# Interface substitutions in a nanobody designed against bacterial acyl carrier protein

Target, a bacterial acyl carrier protein: MDRNDVSSTVFECLAAVLEIDASTISESQRFAEDLDADSIALVEFVFDLEEQFRKSAGDFAVNDDDLAELKTVGSVVDYVHAALSK

Starting nanobody (VHH): QVQLVESGGGLVQTGGSLRLSCAASGRTSDIYAMGWFRQAPGKEREFVSSILRFSPLPFYANSVKGRFTISRDNAKNTVYLQMNSLKAEDTAVYYCAALSARYDSGGRRSPEYYWGQGTQVTVSS

Structure prediction before any mutation:
């Protein structure tokens, strides 16, 4: 799965959780400061990502220790892309 | 499988302070985030503050930044909301909320939401 496909799926999941238009999202945006995403919304987003990317990768999951380190949309795209490329 | 019990609400004068507590019990190991929402009469429930299980960084609604502080005690499975410089517009029922993981037979997880009963905060002049 190439990085553009990963990015598109990440944007759609995030847009659905935050109830915003995916076209307003960019990789440089920070969840807290730029998207006003709260902690509950962030966990929901991560769980939705796991469901979506399981269809492509089988056992995809975000490690609990990594969850706190994902501060920007682009960092999530990079994380998922790296995990799927292994 | 999670119960949330709020405490600490009451009547306070403008400029005053209150500290809310929310104790979680049951399957607390699956809780990933806890927070506070509030609902004033005739208004929709709104986000106040939240905190992740694995991160010390809290989140706040713009209307409460600088006045409210969320904290947690993981040993007690409890979150606190310290409310300072209270204003009339802070009057509401405050609800504790938790997001936990629900695991299926394949080990996949999905969100499950829990809410407390609410505690009334009334700010009078």

The site centred on the target helix bearing S39, I40, V43, E44 and F47. Nanobody CDR2 lay around target S39, CDR3 followed the helix toward E50 and R54, and CDR1 reached across to D64 and L67. Numbering is sequential along each chain and follows no antibody scheme.

All structures and changes in binding were predicted, not measured.

## CDR3 along the central helix

In trial 1, R108Y on its own appeared neutral for predicted binding and was not retained. Tyrosine stayed against target R54 and removed a pairing of positive charges, while the backbone of binder G107 gained a hydrogen bond to R54. These seemingly helpful changes brought no clear benefit.

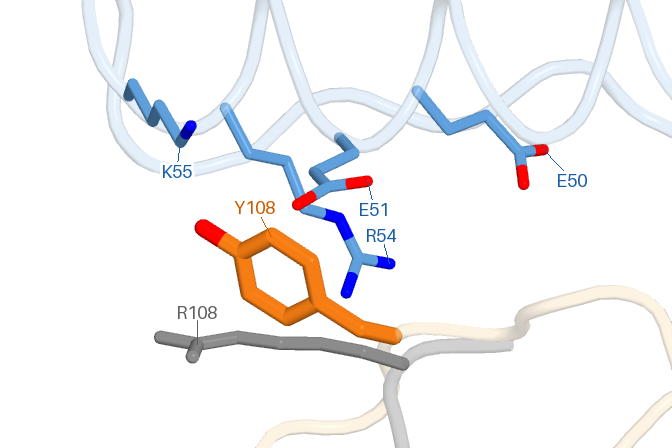
R108Y beside target E50, E51, R54 and K55, with the old side chain gray, the new one orange and target residues blue. Dashes in these pictures mark polar contacts in a single prediction; some don't hold up in repeat predictions, and the text doesn't count them.

Trial 2 assessed L99I+R108Y, which was predicted to bind more strongly and became the best design so far. Isoleucine kept leucine's contacts with target I40, V43 and E44 but gave up F47, and Y108 again rested against target R54. Because R108Y alone had been neutral, the gain probably required L99I, whose branching near the backbone may fit this helix face better.

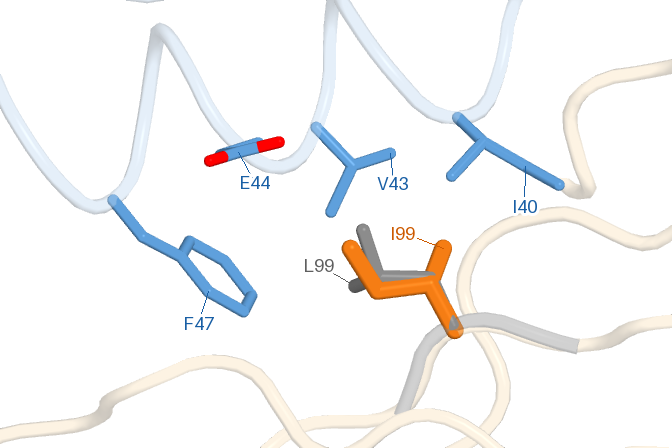
L99I among target I40, V43, E44 and F47.

## The surface around target F47 and D64

Against the best design so far, Y32Q+R109Y+P111I in trial 3 was computed to be far worse. All three original residues had touched target F47. Binder Y32 had also hydrogen-bonded to target D64, and R109 had formed salt bridges with target E50 and D64. The variant could not be placed reliably, so its new contacts were unknown.

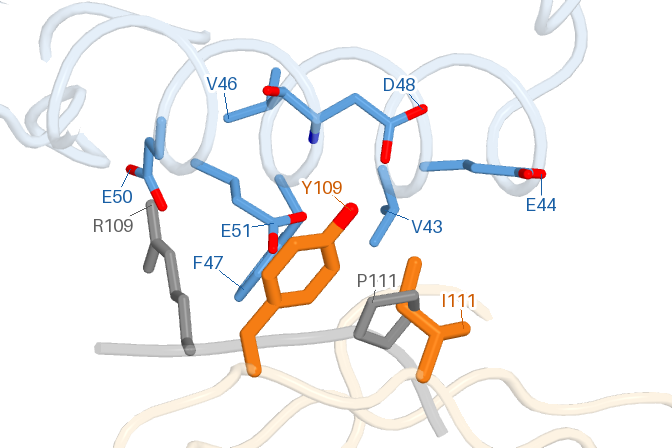
R109Y and P111I near target E44, F47 and E50.

Following Y32L+R109A+S110N in trial 4, the complex showed severely impaired predicted binding and no dependable pose. Binder S110 had only grazed target F47. The likelier costs were the tyrosine ring and hydroxyl and the arginine charge that complemented the target's acids, although none was isolated.

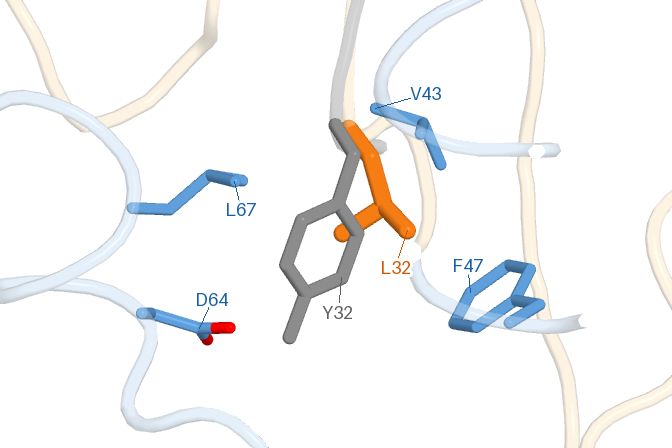
Y32L facing target V43, F47, D64 and L67.

## The region of target S39 and I40

The A33L variant of trial 5 was dropped, with weaker predicted binding. Leucine touched target S39 and I40 as alanine had, and CDR3 gained contacts with target E51 and R54. However, binder S50 lost its hydrogen bond to the target S39 backbone, and the backbones of binder I51 and L52 lost theirs to S39. The added bulk probably displaced CDR2.

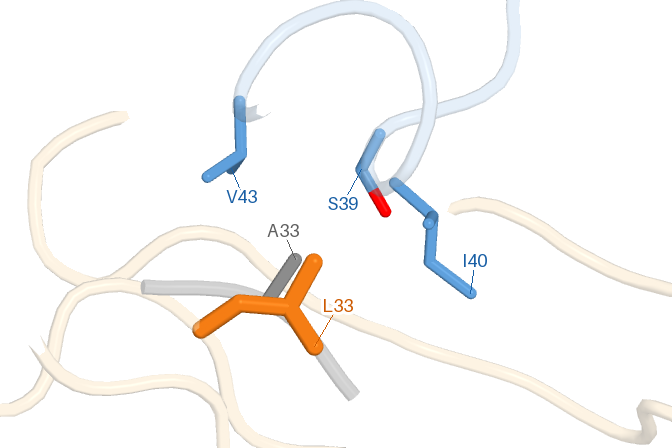
A33L next to target S39, I40 and V43.

Taken alone, S50T in trial 6 appeared to leave modelled binding unchanged and was not kept. Threonine preserved the hydroxyl and the hydrogen bonds to target S39, adding a backbone bond to it and packing against target D38, S39 and I40. The extra methyl group seemed tolerated without being useful.

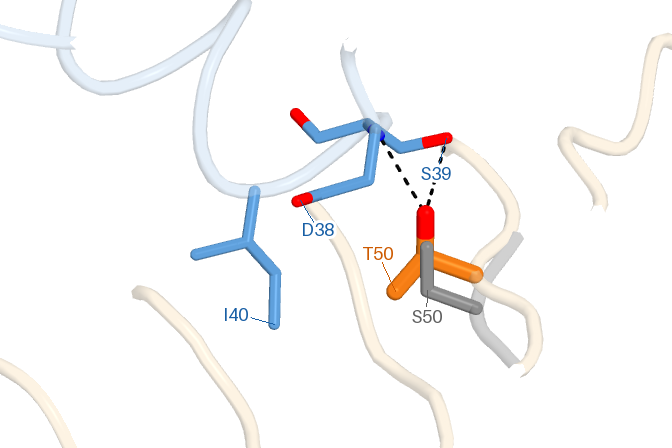
S50T beside target D38, S39 and I40.

When Y32F+I51R+Y108F was assessed in trial 7, it was predicted to bind far less strongly, and no trustworthy pose emerged. Phenylalanine lacked the hydroxyl that Y32 could offer target D64, and Y108F altered the ring beside target R54. I51R introduced a long, charged side chain where the binder backbone had bonded to target S39. Their effects could not be separated.

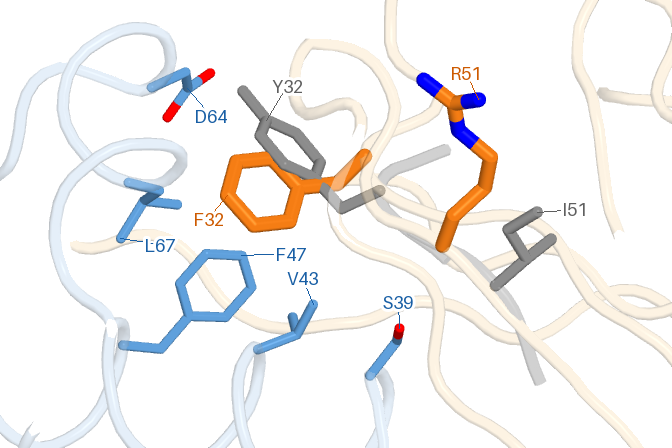
Y32F and I51R with target S39, V43, F47, D64 and L67.

Relative to the best design so far, S50E+F59W+Y108F in trial 8 gave a far worse prediction, with the binding geometry unresolved. Glutamate replaced a small hydrogen-bond partner of target S39 with an acid near target D38. Tryptophan enlarged a ring that had nestled among target A32, A37, D38, S39 and L42. Repulsion and crowding were both plausible.

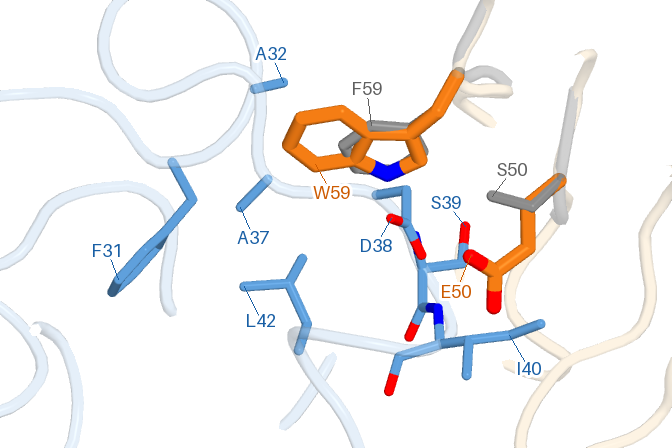
F59W and S50E, overlaid on the earlier design's pose, near target A32, D38, S39 and L42.

After S50V+P111V in trial 9, predicted binding fell sharply and the nanobody's placement was uncertain. Valine resembles the tolerated threonine in shape but has no hydroxyl for target S39. That suggested a need for hydrogen bonding at binder position 50, though losing the rigid proline against target F47 may also have mattered.

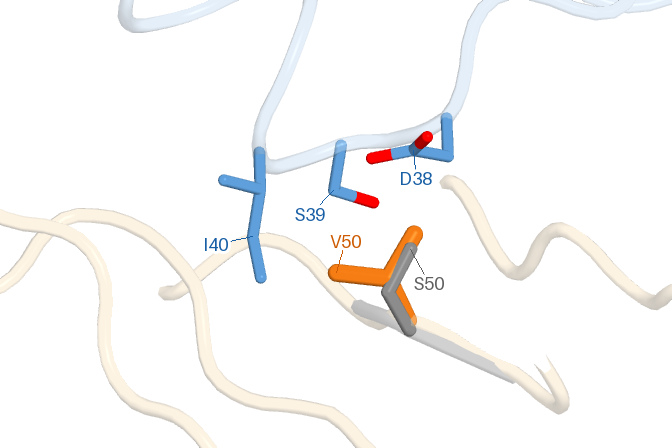
S50V, overlaid on the earlier design's pose, beside target D38, S39 and I40.

The A97G+Y113P variant of trial 10 brought neither gain nor loss in predicted binding and was set aside. Binder position 97 remained at the fringe of target I40. Proline gave up tyrosine's contacts with target I40 and E44, including the E44 hydrogen bond, while binder P111 came against E44. The tyrosine therefore seemed dispensable.

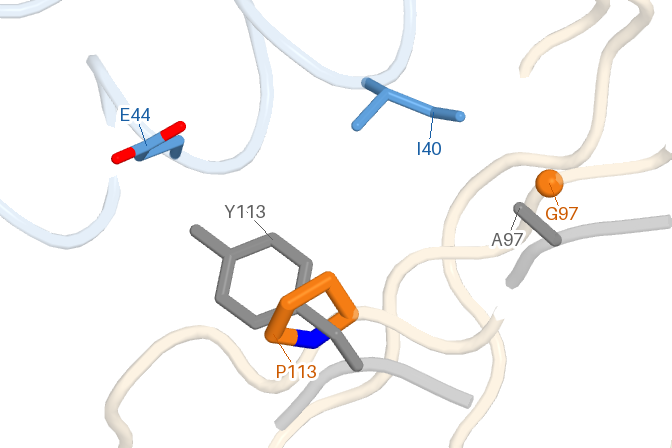
Y113P and A97G near target I40 and E44.

Taken together, Y32D+F59W in trial 11 appeared to disfavor binding strongly in the prediction, which yielded no reliable arrangement. Aspartate replaced a ring that had covered target V43 and F47 with a negative charge near target D64. Tryptophan may also have crowded the target loop at A37 and D38.

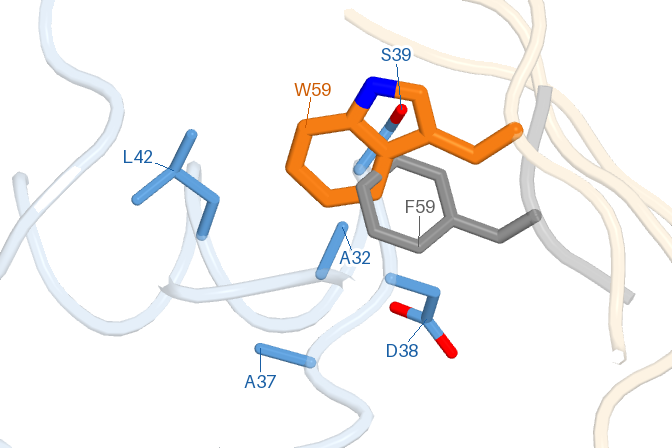
F59W among target A32, A37, D38, S39 and L42.

## The edges at target E44 and K71

Trial 12 assessed Y113H, which was expected to bind more strongly and became the best design so far. Histidine still touched target E44 but lost the hydrogen bond to it and the contact with target I40. Binder P111 gained contact with target E44, and L52 with target A68, while the I51 and L52 backbones lost their bonds to target S39. A smaller ring may have let CDR3 settle, but the contacts did not clearly explain the gain: the neutral Y113P-containing variant had shown the same P111 contact.

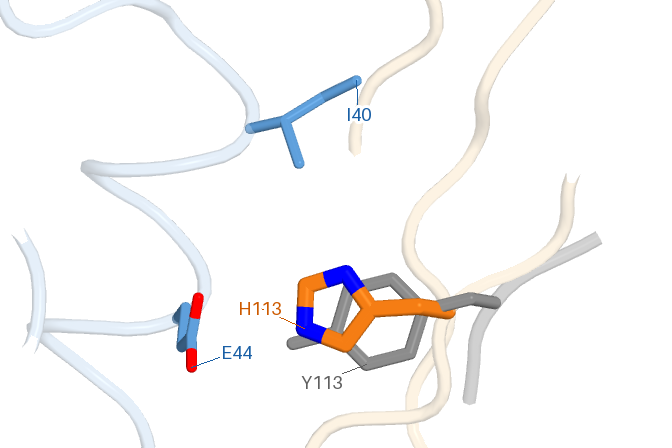
Y113H beside target I40 and E44.

Compared with that design, S55D+L57E+S100A in trial 13 was computed to be better, and all three substitutions were carried forward. Where serine had only brushed target A68, D55 lay against it and formed a salt bridge with target K71. Binder E57 made no persistent contact, and A100 stayed marginal to target F47. Binder L52 regained its backbone bond to target S39, although L52 and F59 lost some packing. The new charge pair was a plausible cause but was not tested alone.

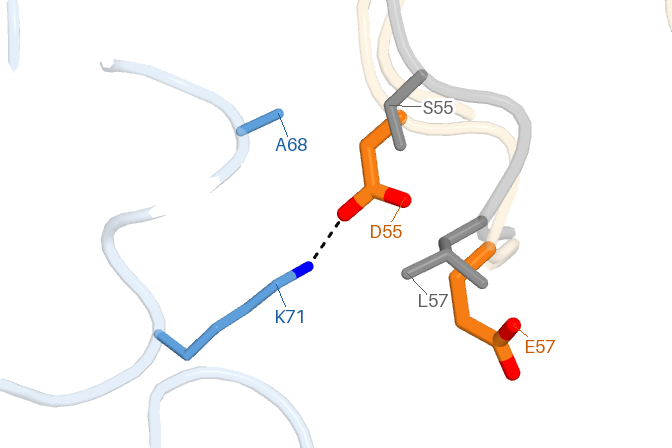
S55D and L57E near target A68 and K71.

## CDR1 against target V43, D64 and L67

Following Y32D in trial 14, the complex showed greatly weakened predicted binding. Tyrosine had contacted target V43, F47, D64 and L67 and hydrogen-bonded to D64. Aspartate retained only the V43 packing and put a like charge beside D64. Lost hydrophobic cover and repulsion probably outweighed a new hydrogen bond between binder H113 and target E44.

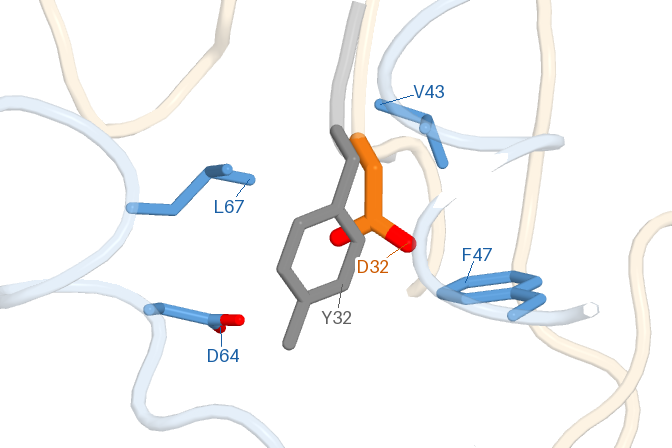
Y32D facing target V43, F47, D64 and L67.

The Y32R+S110Y variant of trial 15 was discarded, as it was modelled to bind less well. Arginine kept target V43 and formed a salt bridge with D64, but lost F47 and L67. Binder Y110 hardly reached the target, and P111 lost contact with target E44. A complementary charge apparently did not make up for aromatic packing in this combination.

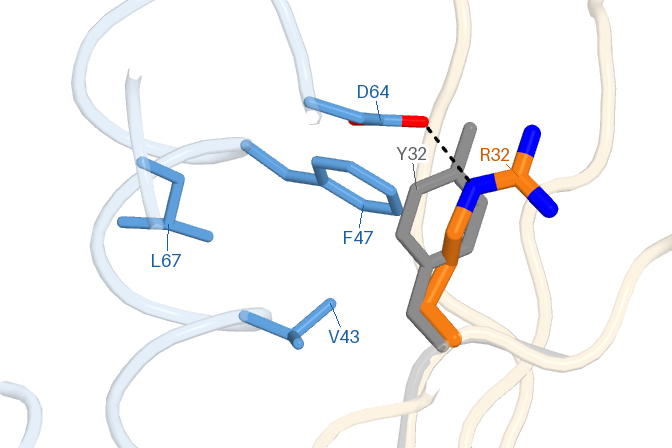
Y32R with target V43, F47, D64 and L67.

In trial 16, Y32F+Y108F+R109H was predicted to bind far less strongly than the best design so far and could not be positioned with confidence. The phenylalanines lacked the hydroxyls of binder Y32 and Y108, residues that had hydrogen-bonded to target D64 and D59, respectively. Histidine, shorter than arginine and mostly uncharged, was unlikely to bridge target E50 and D64. Any of these losses could have contributed.

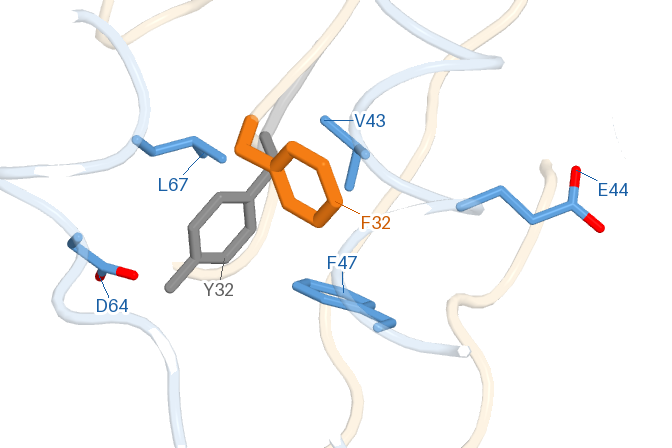
Y32F, overlaid on the earlier design's pose, near target V43, F47, D64 and L67.

As a set, Y32I+L52F+A101P in trial 17 appeared to disfavor predicted binding. Isoleucine kept contact with target V43, F47 and D64 but lost L67 and the hydrogen bond. Binder F52 traded a backbone bond for packing against target S39, L42, V43 and L67, while P101 touched target F47 as alanine had. The salt bridge to target K71 passed from binder D55 to E57. The added hydrophobic contact seemingly did not offset the losses.

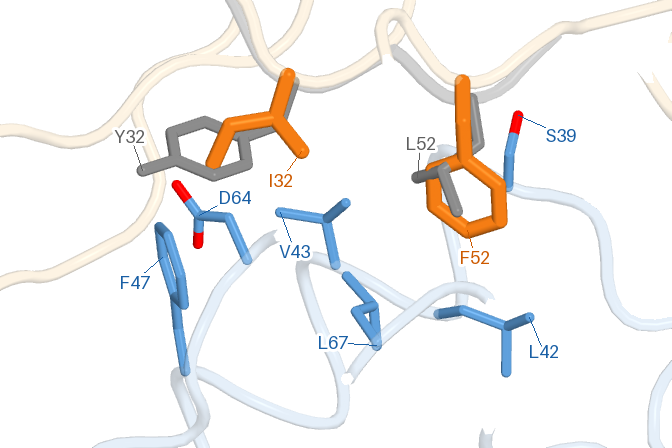
Y32I and L52F among target S39, L42, V43, F47, D64 and L67.

## The interface as a whole

The best design overall came from trial 13 and carried S55D+L57E+L99I+S100A+R108Y+Y113H. It was predicted to bind far better than the starting nanobody, with a confidently modelled interface.

Final nanobody: QVQLVESGGGLVQTGGSLRLSCAASGRTSDIYAMGWFRQAPGKEREFVSSILRFDPEPFYANSVKGRFTISRDNAKNTVYLQMNSLKAEDTAVYYCAAIAARYDSGGYRSPEHYWGQGTQVTVSS

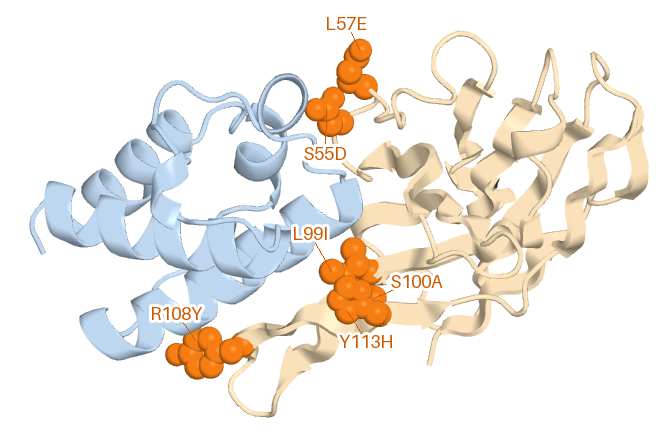
The final complex, with the target pale blue, the binder pale orange and the side chains that differ from the start as orange spheres.

The predictions favored tyrosine at binder position 32, covering target V43, F47 and L67 while hydrogen-bonding to D64, and arginine at 109, pairing with target E50 and D64. Around target S39 and I40, they favored a small residue at binder position 33, serine or threonine at 50, phenylalanine at 59 and isoleucine at 99. At the edges, the preferred design had histidine at 113, tyrosine at 108 and an acid at 55 facing target K71.

They disfavored bulk at binder position 33 and every variant that replaced Y32, with aspartate strongly disfavored even alone. Variants that removed the hydroxyl at 50, enlarged F59, or replaced R109 or P111 also fared much worse, although those substitutions were tested only in combinations.